# Side-chain changes in a minibinder against a LysM domain

The target is a bacterial LysM domain-containing protein: MIQEYQTKEAELQAKIQDVQKVVDGLNADVKDLQGKIDAVSKELEDCQATLEKISKYVVKPGDWLSKLAEYDEVYGHGNYRRWKEIYKANTDLIKNPDLILPGWELKIPRP

The starting design is a 68-residue minibinder: SEEEYRRFMRRLDAMAARMRRELDAEAEAAGEGSEEEEDEEYYRIQRIIQQAVGREYLRFLEEMRRRQ

The predicted pose of the binder on its target:
């Protein structure tokens, strides 16, 4: 009688240990996934910050719309015609596309 | 003063509008034909206007700084 209870106790302890191994593995997986989520979230934040930075341009002395449309930090060489996209995005500030002033912060449309 | 700035801005706007009309008229009389040539002429005129207007704006800012 005592031997039967000792045998059943050992079997239950082995099952408990098996369940504990599964739980430990799941906890490790959760920790790993949490780390991956944090890394992706960081990358997303960095990308959003970069997009915000390149979505705006502060007018400098000597700028005009078609010239600044060709700047590397804007649309790049050969894109002077895209000044129209900049104008359309900034009609609240630009009344005359021939007149932009230093210090104006222009929205730069990005795909 | 704020009134001086507003008067100056109206003069700049009028200057830019007048230059656009005059330079567009000269380009039209020259008989530009292709869409690409028209875009290049628009770019050239835009440069001319901004260079003139930009100089007047910088002169105004420097004068306002000197008065302080």

All structures and binding effects here are computed; none is measured.

The binder sits mainly on its second helix. At one end, Asp39 forms a salt bridge with target Arg81, and Tyr42 rests against target Trp83. In the middle, Tyr43, Gln46, Arg47 and Gln50 gather around target Trp64. Further along, Ile49, Val53 and Tyr57 follow the target loop from Asp98 to Pro102. From the first helix, Met9 meets target Leu101 and Arg20 pairs with target Asp98.

Every mutation is in the binder, and each trial is compared with the parent, the best design so far.

Trial 1. Glu36→Arg/Arg47→Ile is predicted to reduce binding. In the parent, Glu36 grazes target Tyr80 and Arg81, while Arg47 lies against target Trp64. The variant has no reliable pose, so repulsion between the new arginine and target Arg81 is only a possible explanation.

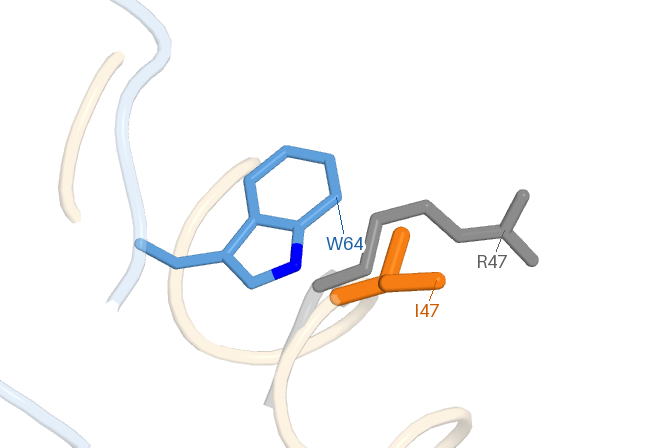
Arg47→Ile beside target Trp64, with the old side chain gray, the new one orange and target residues blue. Throughout, dashed lines are the polar contacts of just the one model drawn; the description keeps to bonds found in a majority of the models.

Trial 2. With Glu4→Asp/Leu12→Val, the modelled complex strengthens. Both lie in the first helix, where position 4 makes no lasting target contact. Leu12 only brushes target Leu99 and Leu101, whereas Val12 settles against Leu99. That hydrophobic fit may explain the gain, although binder Gln50 loses its hydrogen bond to the target's Asp63 backbone. Both mutations are carried forward.

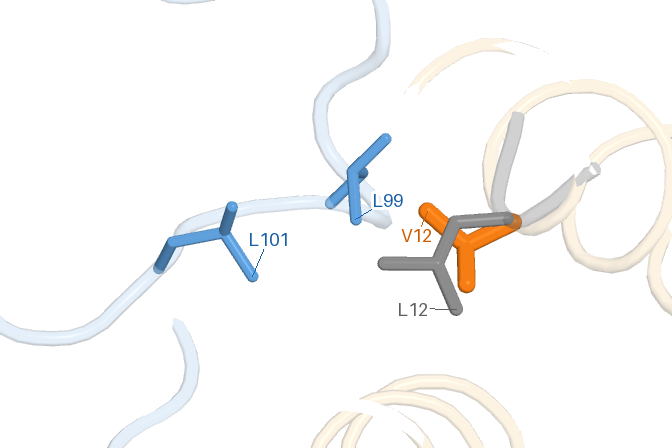
Leu12→Val with target Leu99 and Leu101.

Trial 3. Following Tyr43→Phe/Ile49→Ser, predicted affinity falls sharply. The parent's Tyr43 contacts target Ser66 and Tyr80, and Ile49 leans on target Asp98. The pair removes a hydroxyl at one site and hydrophobic bulk at the other; with no dependable pose, the cause remains open.

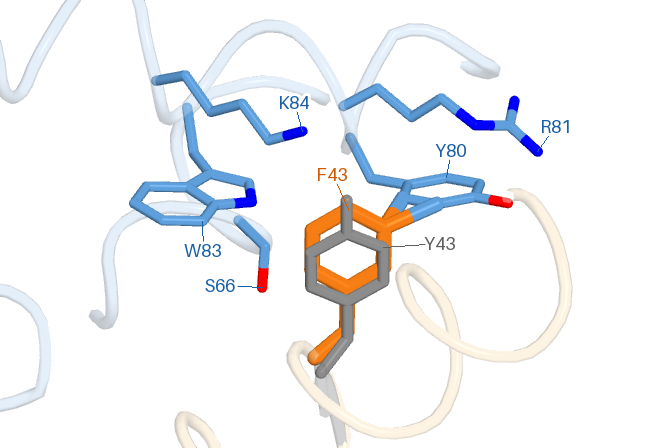
Tyr43→Phe with target Ser66, Tyr80 and Trp83.

Trial 4. Gln46→Lys is expected to make a much worse binder. Gln46 lies against target Trp64 and hydrogen-bonds to both the backbone and side chain of target Ser66. The variant cannot be placed confidently. An amide can donate and accept hydrogen bonds, whereas lysine only donates, which may leave Ser66 unsatisfied.

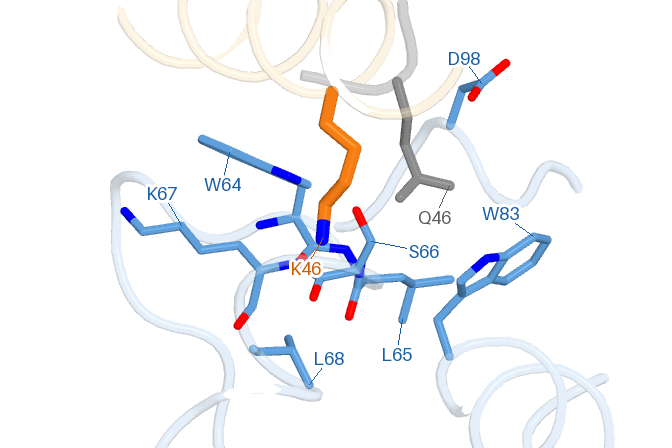
Gln46→Lys laid onto the parent's pose, with target Trp64, Ser66 and Trp83.

Trial 5. After Glu2→Asp/Gln46→Thr, computed affinity is reduced. Position 2 stays out of steady contact. Thr46 touches target Trp83 in place of Trp64 and Ser66, while binder Gln50 trades packing against target Ile100 for Asp98. Threonine is polar but probably too short to reproduce glutamine's hydrogen bonds.

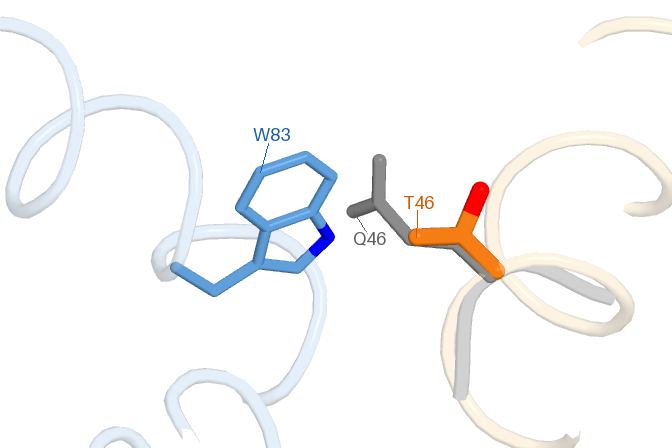
Gln46→Thr beside target Trp83, with the parent laid onto the new pose.

Trial 6. Glu40→Ile reads as a non-event for predicted binding. Either side chain only skims target Tyr80, suggesting that this second-helix position is too peripheral for added hydrophobicity to help. The parent stays.

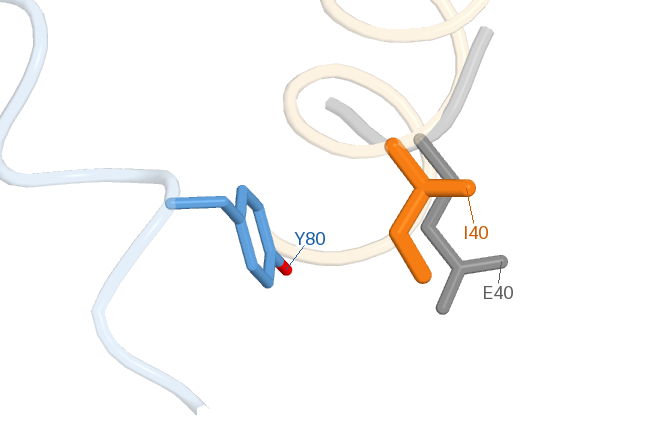
Glu40→Ile beside target Tyr80.

Trial 7. For Tyr43→Glu, the prediction is greatly enhanced binding. Glutamate contacts target Ser66 and Tyr80 just as tyrosine does, so the contacts do not explain the gain. A slimmer, flexible polar side chain may suit this spot better than an aromatic ring. The variant becomes the parent.

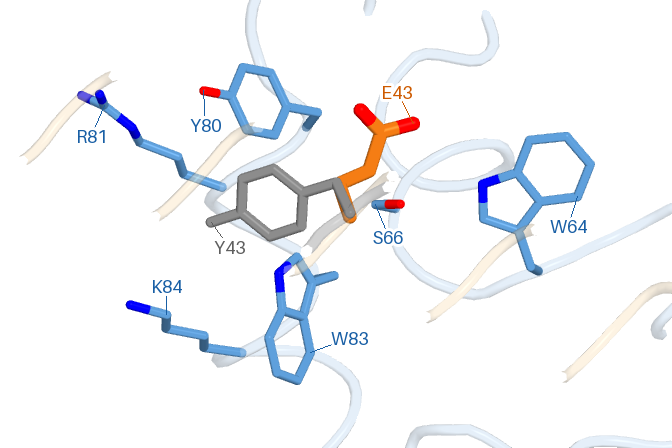
Tyr43→Glu with target Ser66, Tyr80, Arg81 and Lys84.

Trial 8. Owing to Tyr57→Met, the modelled complex weakens greatly. Tyr57 covers target Leu101 and Pro102, but methionine keeps only Leu101, and binder Tyr5 also loses contact with that leucine. Aromatic rings stack well against proline, and a flexible chain probably cannot supply the same broad surface.

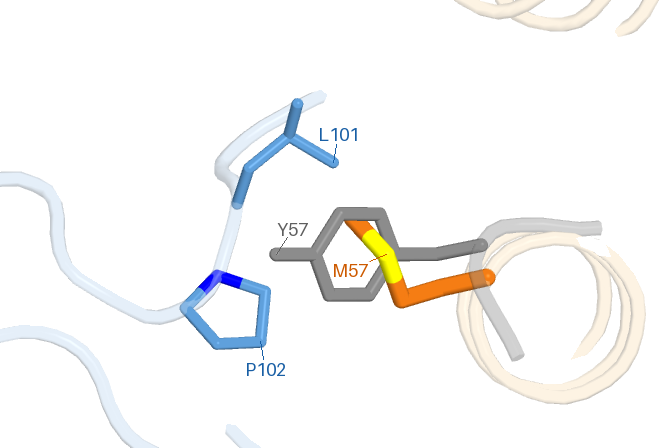
Tyr57→Met with target Leu101 and Pro102.

Trial 9. Following Gln46→Phe/Gln50→Trp, predicted affinity drops far below the parent's. Both glutamines touch target Trp64; Gln46 hydrogen-bonds to target Ser66, and Gln50 to the backbone of target Ile100. No trustworthy pose emerges. The rings probably sacrifice those bonds and crowd the centre of the interface.

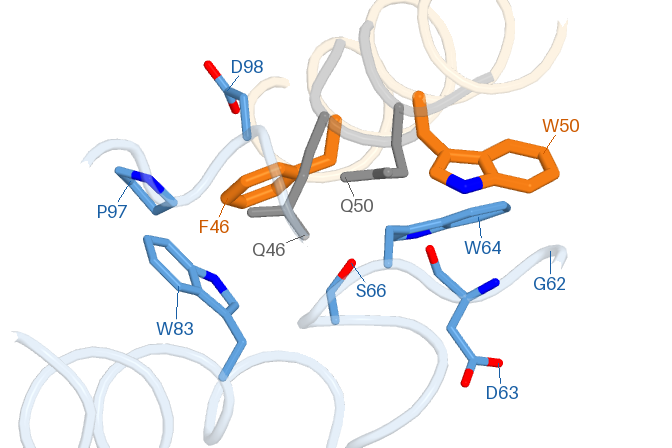
Gln46→Phe/Gln50→Trp with target Trp64, Ser66 and Asp98.

Trial 10. Ala17→Arg/Glu43→Gln is expected to make a better binder. Ala17 hardly reaches target Asn96, whereas the long arginine lies against it and hydrogen-bonds to the target's Lys95 backbone. Gln43 stays against target Tyr80 and adds a hydrogen bond to Ser66. Elsewhere, binder Asp13 bonds to target Asn96, Met9 reaches target Leu99, and Asp39 meets target Tyr80. Either mutation could drive the gain, and both are carried forward.

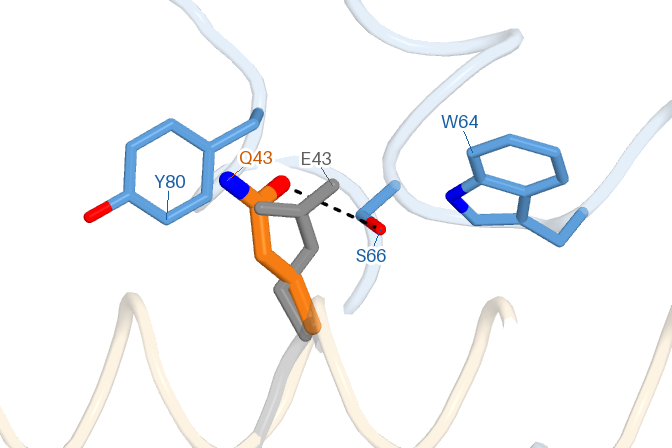
Glu43→Gln with target Trp64, Ser66 and Tyr80.

Trial 11. After Phe8→Met/Gln50→Leu, computed affinity is lower. Position 8 remains in marginal contact with target Leu101. Leu50 nestles against target Gly62, Asp63 and Trp64 but gives up Ile100, including the backbone hydrogen bond. Nonpolar packing seems a poor substitute for that bond, though the pair does not isolate it.

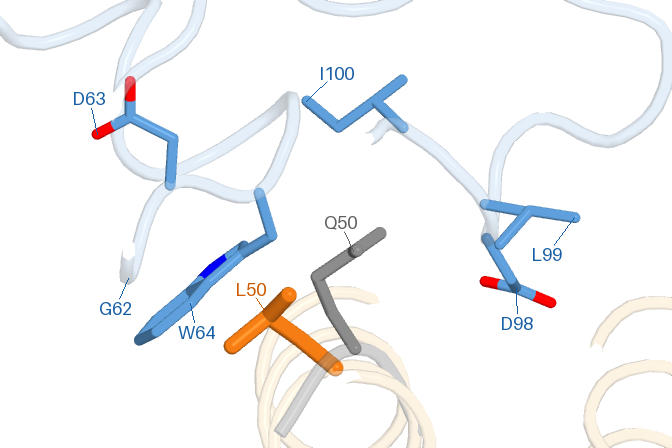
Gln50→Leu with target Gly62, Asp63, Trp64 and Ile100.

Trial 12. Asp13→Thr/Arg47→Gly comes out about neutral for predicted binding. Thr13 loosens from target Asn96 and Leu99, and Gly47 scarcely meets target Trp64. Binder Arg17 also loses its contacts, and Met9 leaves target Leu99. These losses do not explain the unchanged outcome and may simply be affordable. The parent is kept.

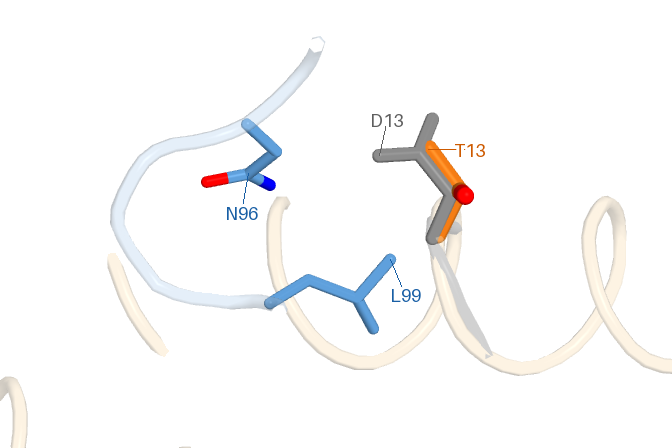
Asp13→Thr with target Asn96 and Leu99.

Trial 13. Arg17→Asn/Tyr57→Ile is predicted to reduce binding severely. Asn17 hydrogen-bonds to target Asn96 instead of the Lys95 backbone, and Ile57 still touches target Leu101 and Pro102. However, binder Gln43 loses its bond to target Ser66, while Met9 and Gln50 stop packing against target Leu99 and Ile100, respectively. Trial 8 makes the missing ring the likelier cause.

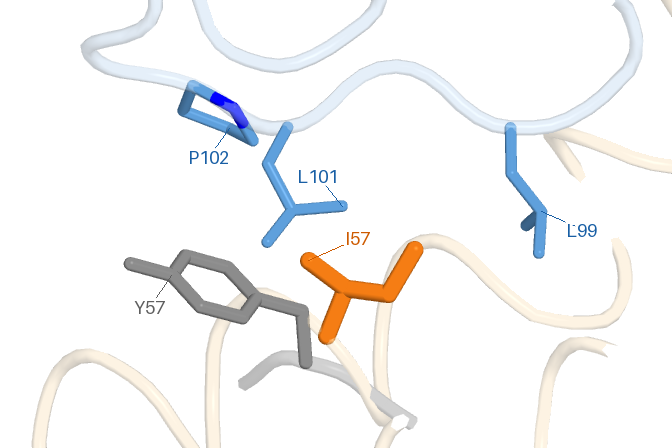
Tyr57→Ile with target Leu99, Leu101 and Pro102.

Trial 14. With Arg17→Trp/Gln51→Val, the modelled complex weakens. Trp17 keeps target Asn96 but drops the bond to Lys95, and Val51 gives up a faint contact with target Trp64. Binder Asp13 loses its bond to Asn96, while Gln50 gains one to the target's Asp63 backbone and stops packing against Ile100. The bulky indole may shift how the binder meets this loop.

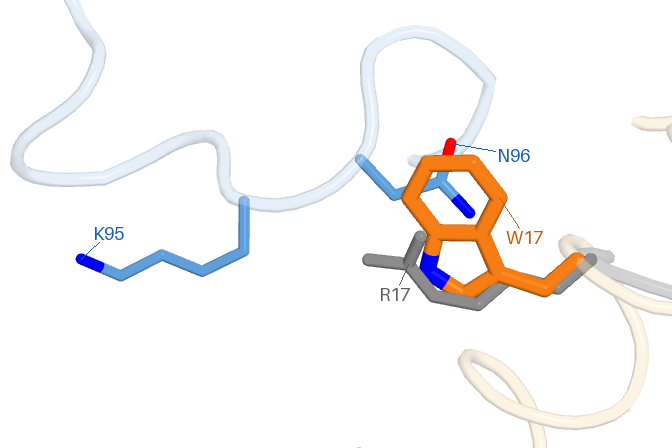
Arg17→Trp with target Lys95 and Asn96.

Trial 15. Predicted affinity after Tyr5→Ala/Arg47→Phe is reduced. Phe47 preserves contact with target Trp64, but Ala5 cannot reach target Leu101 as tyrosine does. Binder Asp13 and Gln50 also lose packing against target Leu99 and Ile100, respectively. Uncovering the hydrophobic Leu101 is a plausible cause.

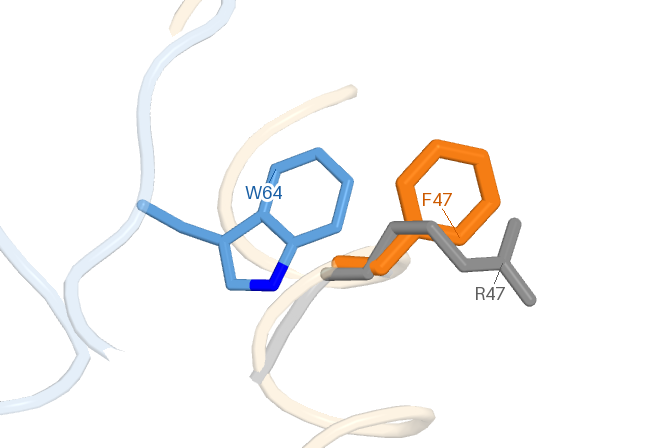
Arg47→Phe beside target Trp64.

Trial 16. Glu36→Asp/Val53→Ala is expected to be a neutral change. Asp36 gains a salt bridge with target Arg81, and binder Gln46 adds a bond to the target's Pro97 backbone. Meanwhile, target Leu99 loses close packing from binder positions 9, 13 and 53. Gains and losses may cancel, and the parent stays.

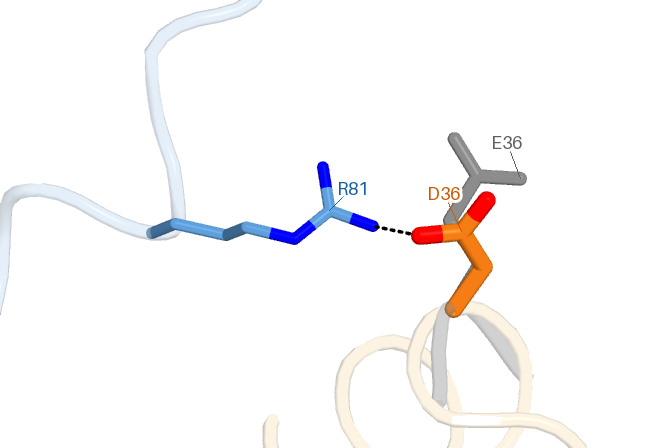
Glu36→Asp beside target Arg81.

Trial 17. After Arg47→Gly alone, computed affinity is essentially unchanged. Contact with target Trp64 fades and binder Arg17 loses its bond to target Lys95, while the backbone of binder Glu40 gains one to target Tyr80. As in trial 12, the side chain at 47 appears dispensable. The mutation is not kept.

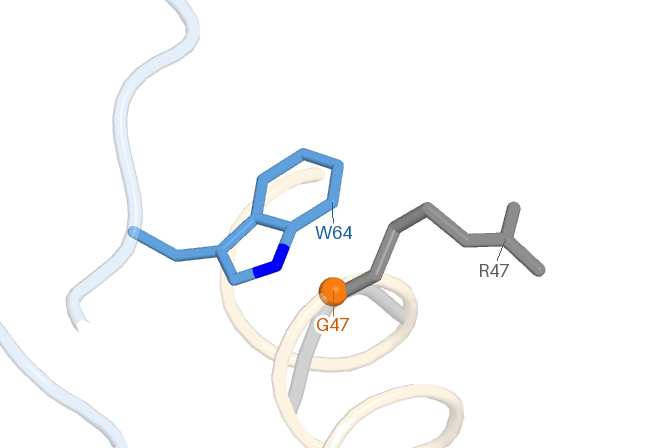
Arg47→Gly beside target Trp64.

Trial 18. Arg47→Trp/Ile49→His amounts to a large loss for predicted binding. The parent's residues rest on target Trp64 and Asp98, respectively, and the variant finds no convincing pose. A position that tolerates losing its side chain need not tolerate extra bulk, so either new ring could be responsible.

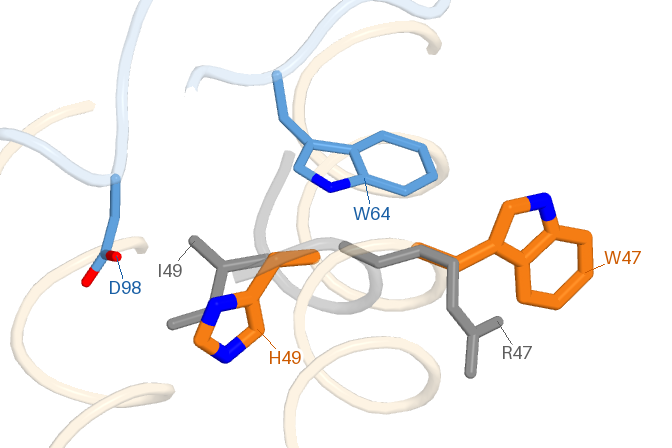
Arg47→Trp/Ile49→His with target Trp64 and Asp98.

Trial 19. For Arg17→Met/Gln46→Arg, the prediction is greatly reduced binding. The pair replaces side chains that hydrogen-bond to target Lys95 and Ser66, and the resulting pose is uncertain. The resemblance to trial 4 suggests that a long, positive side chain fits poorly at 46.

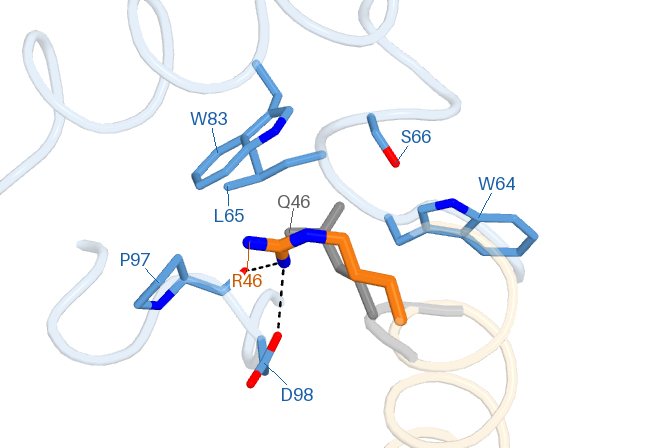
Gln46→Arg with target Trp64, Ser66 and Trp83.

The best design is the one from trial 10, with predicted binding far better than the start's. It carries Glu4→Asp/Leu12→Val/Ala17→Arg/Tyr43→Gln: SEEDYRRFMRRVDAMARRMRRELDAEAEAAGEGSEEEEDEEYQRIQRIIQQAVGREYLRFLEEMRRRQ

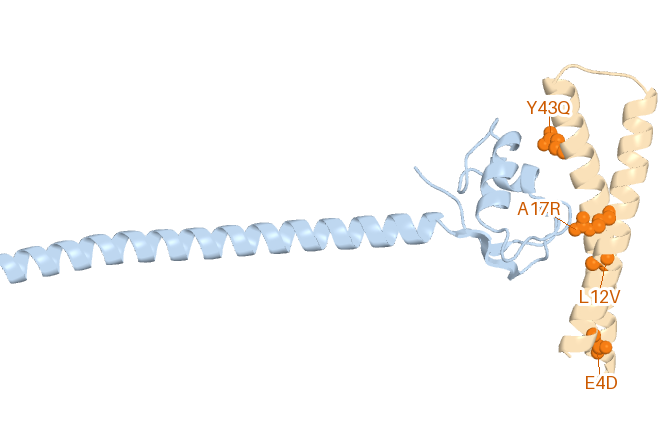
The final complex, with the target pale blue, the binder pale orange and side chains that differ from the start as orange spheres.

Against this target, the predictions favor a polar centre on the binder's second helix: Gln46 bonding to target Ser66, and Gln50 to the backbone of target Ile100, both resting against target Trp64. At binder position 43, they favor glutamate or glutamine over an aromatic ring.

Along the target's Leu99 to Pro102 loop, they favor hydrophobic cover, most clearly from the ring of Tyr57, with probable help from Tyr5 and Val12. Binder Arg17 and Ile49 look useful, though only from paired mutations. Met9, Tyr42 and the salt bridges of Arg20 and Asp39 remain in the final interface but are untested.

Binder positions 40 and 47 allow some freedom. The changes to avoid, as modelled, are positive, short or bulky side chains at 46, hydrophobic replacements at 50, and loss of the ring at 57.